# Designing a minibinder against a dioxygenase ferredoxin subunit

How can a small helical protein cover a surface that mixes aromatic rings, charged side chains and exposed backbone? Burying the rings releases water favorably, but polar groups buried alongside them need new partners. This site on a bacterial dioxygenase ferredoxin subunit poses that problem for a 94-residue minibinder.

Target sequence: MAWHAVAREDELGVGQMKRVAPTGRALLLVHAEGGHYCVDELCSHEDYSLWFGCVKGRSIKCSLHGSYFDLASGEPVNEPADCPIRTYNTKVENGQVWVEAG

Starting binder sequence: MSEEEFREEFEAFLEDIYENIRGIGNEELLETLNEFSEEELEEMFEIAVRKMGLSPNASPKIVLRKVLESGNEKLAEKAKKAVEAMERAYKENQ

Here is the predicted structure of the unmutated complex.
Amino acid sequence: MAWHAVAREDELGVGQMKRVAPTGRALLLVHAEGGHYCVDELCSHEDYSLWFGCVKGRSIKCSLHGSYFDLASGEPVNEPADCPIRTYNTKVENGQVWVEAG
Amino acid sequence: MSEEEFREEFEAFLEDIYENIRGIGNEELLETLNEFSEEELEEMFEIAVRKMGLSPNASPKIVLRKVLESGNEKLAEKAKKAVEAMERAYKENQ
């Protein structure tokens, strides 16, 4: 596990997202209510990118099945999803957003 | 589905399109979306969901691909252009 700089602090406005792969694994960096979050890019049950979904408050909607996931915990908010998505620690330091992955 | 349910699902679909494009922040996608009238977006959604059996929660990309599969000639050019713009935006967002 290591910290990787993945964006400038001001690069993403609230509601915006960026695909990142600091360890080669496809992740999604999201600026949402409460700060910056990082999750696996692919929805938990399907090989389908959350990049095609939308940010709603502190959640992201997967557009394949209409499930919302809380970005802080990764837990599904509603059906049909029944498994969490993986989350990664984030921090803002020295003008950059960092993700702990590895 | 009922006409009331269809209307509700379509309105949610529209909101999701705008929220997704805002979240991505890609100007080409915004310009591409602006080439569609709301009536054209509704027609695409109806084809995909009612005629082709797609889930009303499907993404805009999946909806557009279903429209292309349907053989609808009226919407084919715009649908193809939009799919290509989404794929370019996806590759650029890294």

All structures and binding effects here are computed, and however plausible, none has been measured.

At the start, the binder's helix 1 faces target M17, W51 through C54, K56 and K61. A binder loop meets target S63, helix 4 rests against target Y48 and F52, and helix 5 reaches target R19, E41, W51 and F52. Edits always name binder residues. Each design is made from and compared with the baseline, the best design so far.

## Design 1: Y90F and N93K

With Y90F and N93K, predicted affinity is far lower. Binder Y90 hydrogen-bonds to target R19 and E41, and binder N93 to target R19 and W51. The edits remove a hydroxyl and an amide, plausibly undoing this network, but the variant has no reliable bound model to inspect.

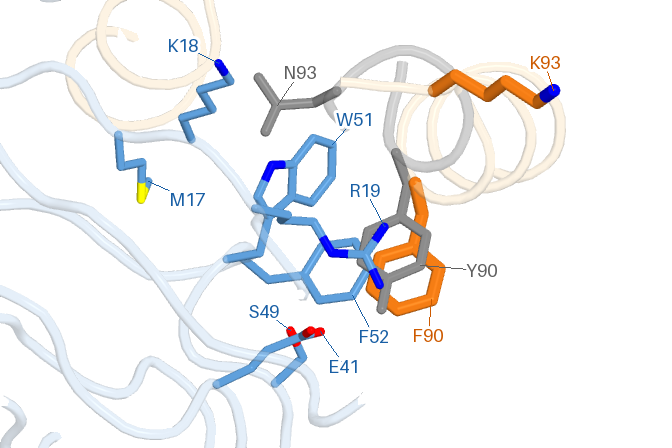
Y90F and N93K near target R19, E41 and W51, with old side chains gray, new ones orange and target residues blue. In every panel, a dashed line is a polar contact in that particular model; a bond that most other predictions lack is treated as absent in the text.

## Design 2: A89L and Y90M

A89L and Y90M are expected to reduce affinity greatly. In the baseline, binder A89 lies against target W51, while Y90 covers target W51 and F52. The variant cannot be placed confidently. Leucine may crowd the site, and methionine lacks both tyrosine's ring and its hydroxyl.

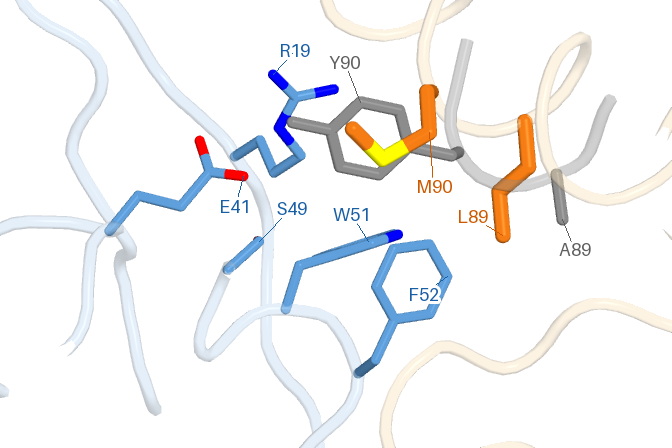
A89L and Y90M beside target R19, E41, W51 and F52.

## Design 3: E15D and I62T

E15D and I62T leave predicted affinity about the same, so the baseline stays. Shortening binder E15 removes a glancing contact with target K56, and threonine only grazes target Y48, where isoleucine packs. These contacts appear to tolerate some loosening.

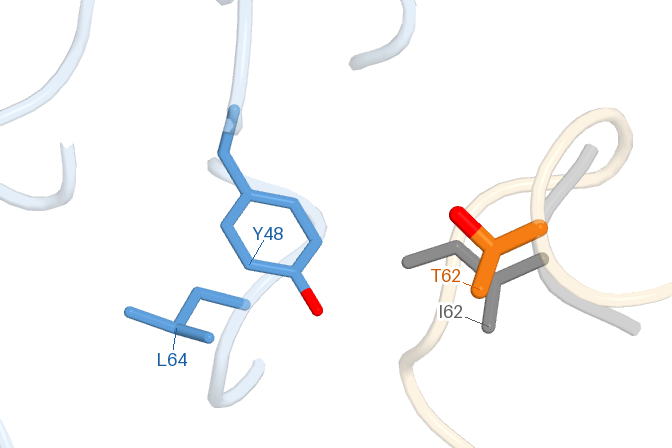
I62T beside target Y48 and L64.

## Design 4: S59Q and N93L

Predicted affinity is much lower with S59Q and N93L. Binder S59 nestles against target S63, their backbones hydrogen-bonded, and glutamine may be too long for that approach. Leucine cannot reproduce the side-chain hydrogen bonds of binder N93. With no dependable pose, either explanation remains open.

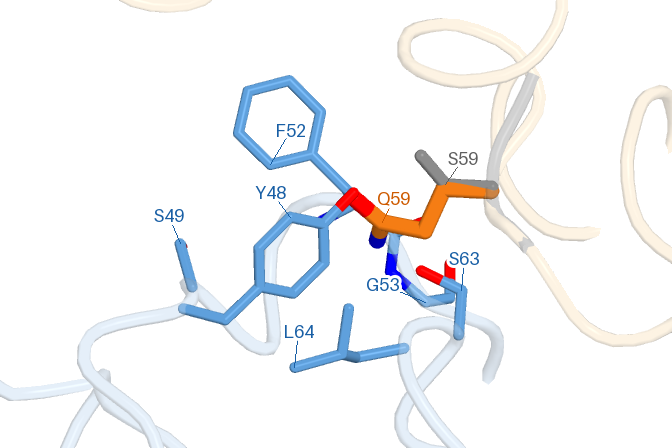
S59Q overlaid on the earlier pose, near target Y48, F52 and S63.

## Design 5: N20M and G23F

The pair N20M and G23F is expected to reduce affinity. Binder N20 hydrogen-bonds to the backbone of target W51, F52 and G53, while G23 pairs with the backbone of target M17. Losing the amide or adding a ring could disturb this close fit, though the variant's placement is uncertain.

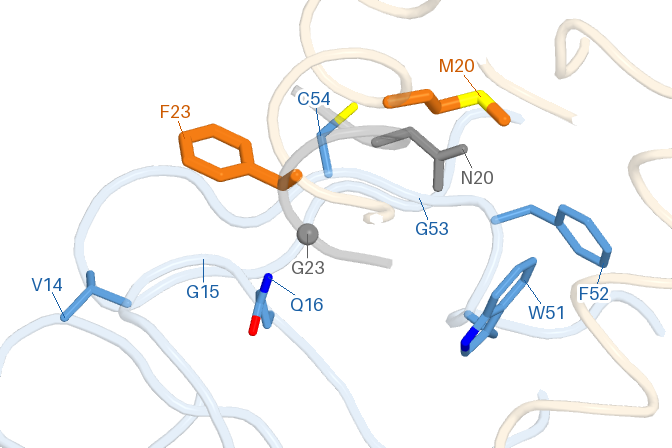
N20M and G23F near target G15, Q16, W51 and G53.

## Design 6: A12E and N93K

With A12E and N93K, predicted affinity is higher, and both edits enter the baseline. Binder A12 has no lasting contact, whereas glutamate reaches target K61 to form a salt bridge. Binder K93 gives up asparagine's hydrogen bonds but still lies against target W51. Elsewhere, binder I24 gains contact with target M17, and binder M86 leaves target F52.

The salt bridge is a plausible source of the gain, although neither edit is isolated. Because N93K is tolerated here, Y90F becomes the likelier problem in design 1.

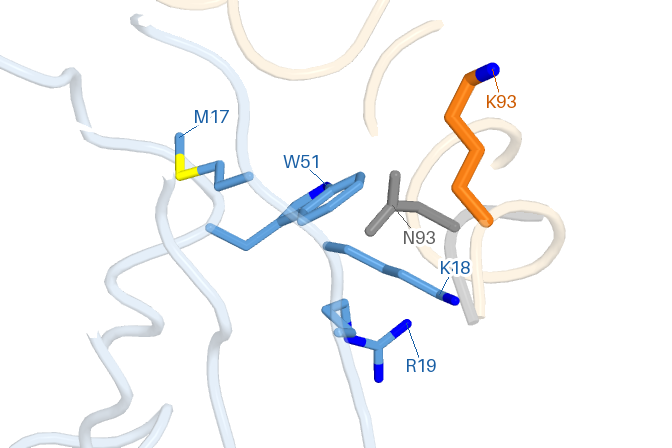
N93K beside target M17, K18, R19 and W51.

## Design 7: D16T, E19Y and K61M

D16T, E19Y and K61M give a lower predicted affinity. Binder D16 forms salt bridges with target K56 and K61, whereas threonine offers only a hydrogen bond to the latter. Tyrosine replaces the salt bridge between binder E19 and target K56 with packing, and methionine keeps contact with target F52. Other contacts shift too, but the loss of negative charge opposite the lysines is a likely cost.

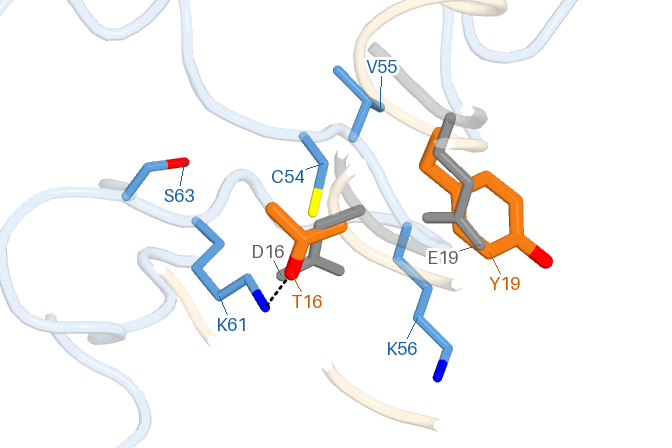
D16T and E19Y facing target C54, K56 and K61.

## Design 8: E12W, I24W and A58Q

Together, E12W, I24W and A58Q are expected to reduce affinity sharply. No trustworthy complex emerges. Tryptophan cannot keep binder E12's salt bridge to target K61, and it may overfill the space where binder I24 meets target M17 and W51. Binder A58 only brushes the target, leaving glutamine's effect unclear.

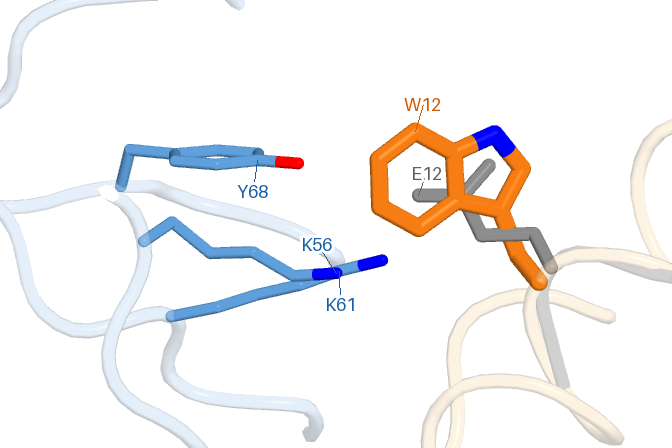
E12W overlaid on the earlier pose, near target K56, K61 and Y68.

## Design 9: S59E and P60S

For S59E with P60S, predicted affinity is far lower. Both original residues adjoin target S63, though the proline contact is faint. The new pose is unresolved, but a longer side chain and a looser start to helix 4 could each disrupt the loop's backbone hydrogen bond.

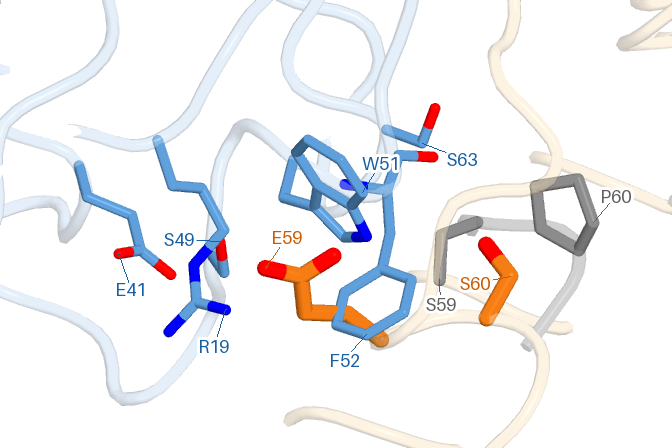
S59E and P60S overlaid on the earlier pose, near target S49, F52 and S63.

## Design 10: A58I and I62Y

A58I and I62Y are expected to reduce affinity substantially. In the baseline, binder A58 skims target S63 and L64, and binder I62 skims target Y48 and L64. Light contact need not mean spare room: the larger residues may clash, although no confident model shows it.

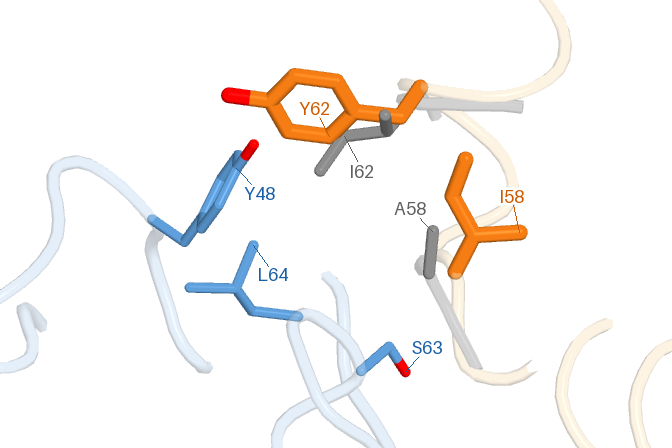
A58I and I62Y overlaid on the earlier pose, near target Y48, S63 and L64.

## Design 11: E19L, K61Y and K91E

Predicted affinity is higher with E19L, K61Y and K91E, and all three are carried forward. Binder L19 rests on target C54 and K56, giving up a salt bridge to that lysine while binder E12 gains one. Binder Y61 supplies an aromatic partner for target F52 in place of lysine. Position 91 makes no persistent contact before or after.

Better nonpolar packing may explain the gain. Since binder position 19 can evidently do without its charge, D16T looks more suspect in design 7.

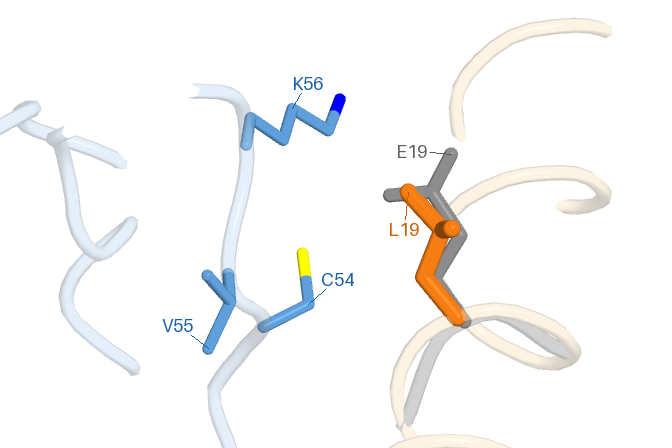
E19L beside target C54, V55 and K56.

## Design 12: R65L and A89D

R65L and A89D are expected to enhance affinity, and both join the baseline. Binder A89 by now only grazes target W51, whereas aspartate hydrogen-bonds to it, presumably through the indole NH. Binder Y90 also gains contact with target S49. Binder position 65 has no steady contact in either form, though an indirect contribution is possible.

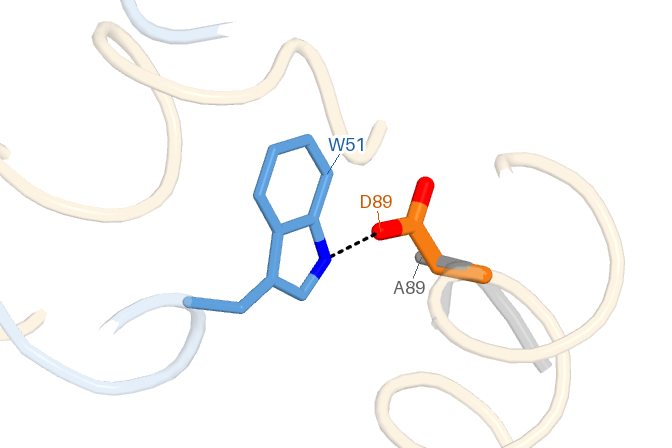
A89D beside target W51.

## Design 13: G23Q, M86F and D89M

With G23Q, M86F and D89M, predicted affinity is lower. Glutamine hydrogen-bonds to the backbone of target G53 and V55, but glycine's bond to target M17 disappears, and binder L19, N20 and I24 each lose a contact. Binder F86 still meets target F52, while M89 trades the hydrogen bond to target W51 for packing. The new contacts apparently fail to repay those displaced.

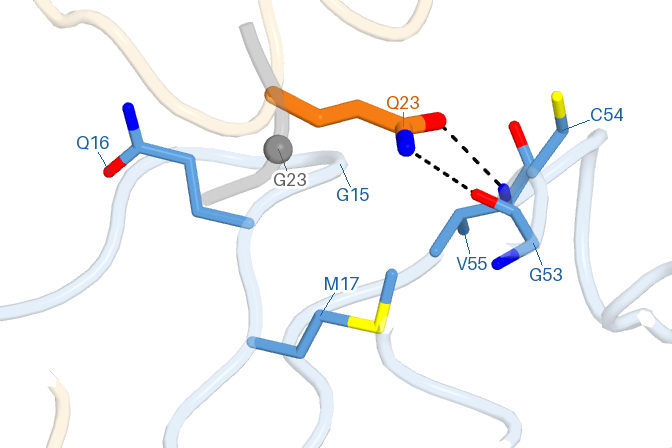
G23Q among target G15, M17, G53, C54 and V55.

## Design 14: D16W and Y90Q

D16W plus Y90Q is expected to reduce affinity greatly. The edits remove the acid facing target K56 and K61 and the ring covering target W51 and F52. Either loss could explain why no reliable pose remains.

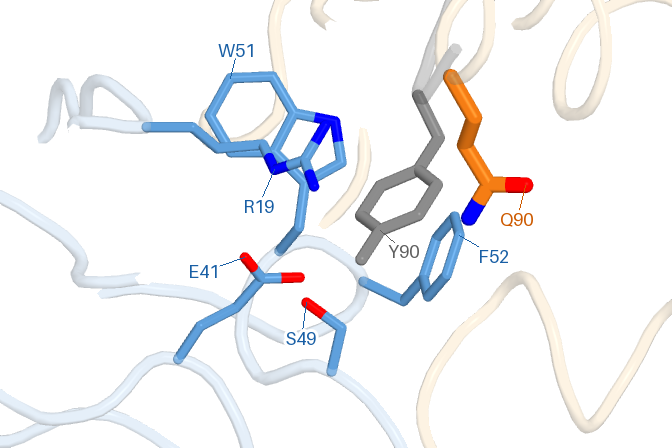
Y90Q overlaid on the earlier pose, near target R19, E41, W51 and F52.

## Design 15: S59D, Y61K and Y90F

Predicted affinity is much lower for S59D, Y61K and Y90F. Binder D59 abandons target S63 for Y48, and the restored lysine hardly reaches target F52. Binder F90 keeps its packing against target R19, W51 and F52 but loses the side-chain hydrogen bonds to R19 and E41. Binder E12 and I62 lose contacts as well. The result fits a role for the tyrosine hydroxyl without isolating it.

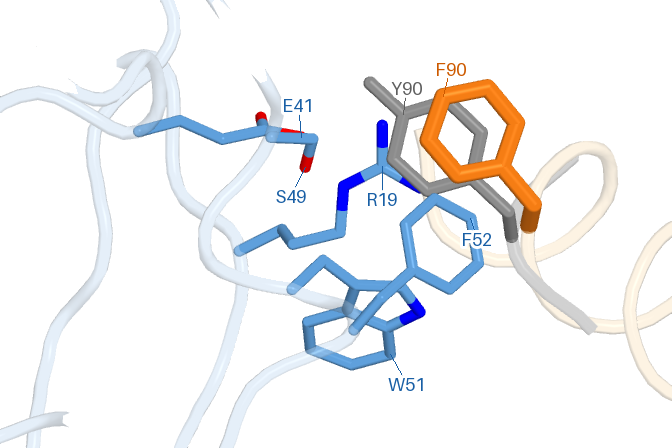
Y90F beside target R19, E41, W51 and F52.

## Design 16: D16K and N57L

D16K and N57L give a far lower predicted affinity. Binder N57 has only marginal contacts, whereas D16K puts a positive charge opposite target K56 and K61. Repulsion is the natural inference, though the variant has no dependable bound structure.

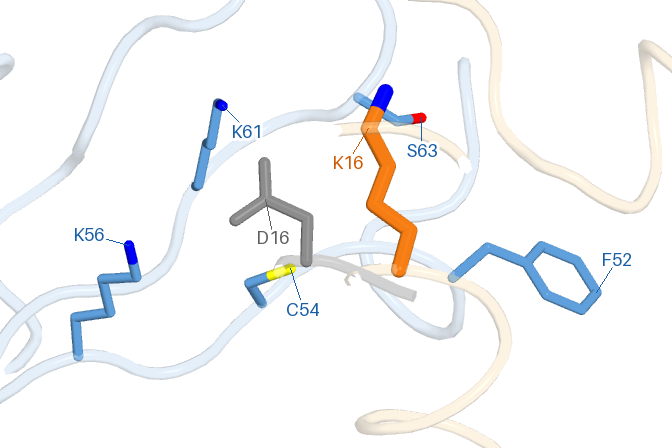
D16K facing target C54, K56 and K61.

## The final design and what the target wants

Design 12 is the best overall, with a predicted affinity far higher than the starting binder's and a confidently modelled interface. It carries A12E, E19L, K61Y, R65L, A89D, K91E and N93K.

Final binder sequence: MSEEEFREEFEEFLEDIYLNIRGIGNEELLETLNEFSEEELEEMFEIAVRKMGLSPNASPYIVLLKVLESGNEKLAEKAKKAVEAMERDYEEKQ

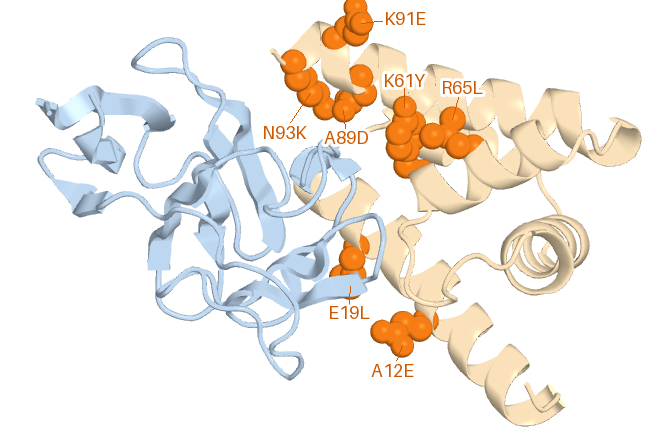
The final complex, with the target pale blue, the binder pale orange and side chains that differ from the start as orange spheres.

Because the edits come in groups, preferences at single positions are inferences. On binder helix 1, the predictions favor acids at 12 and 16 opposite the target's lysines, and aliphatic side chains at 19 and 24. The amide of binder N20 and the small size of G23 suit hydrogen bonding to the target's backbone, as does a compact serine at 59.

Around the target's aromatic rings, the favored binder has tyrosine at 61, moderate hydrophobic bulk at 62 and 86, and a hydrogen-bond acceptor at 89, with lysine tolerated at 93. It keeps Y90, whose ring covers target W51 and F52 while its hydroxyl engages target R19 and E41. The predictions argue against replacing that tyrosine, removing or reversing the charges at binder positions 12 and 16, and adding bulk at 23, 24, 58, 59 or 62.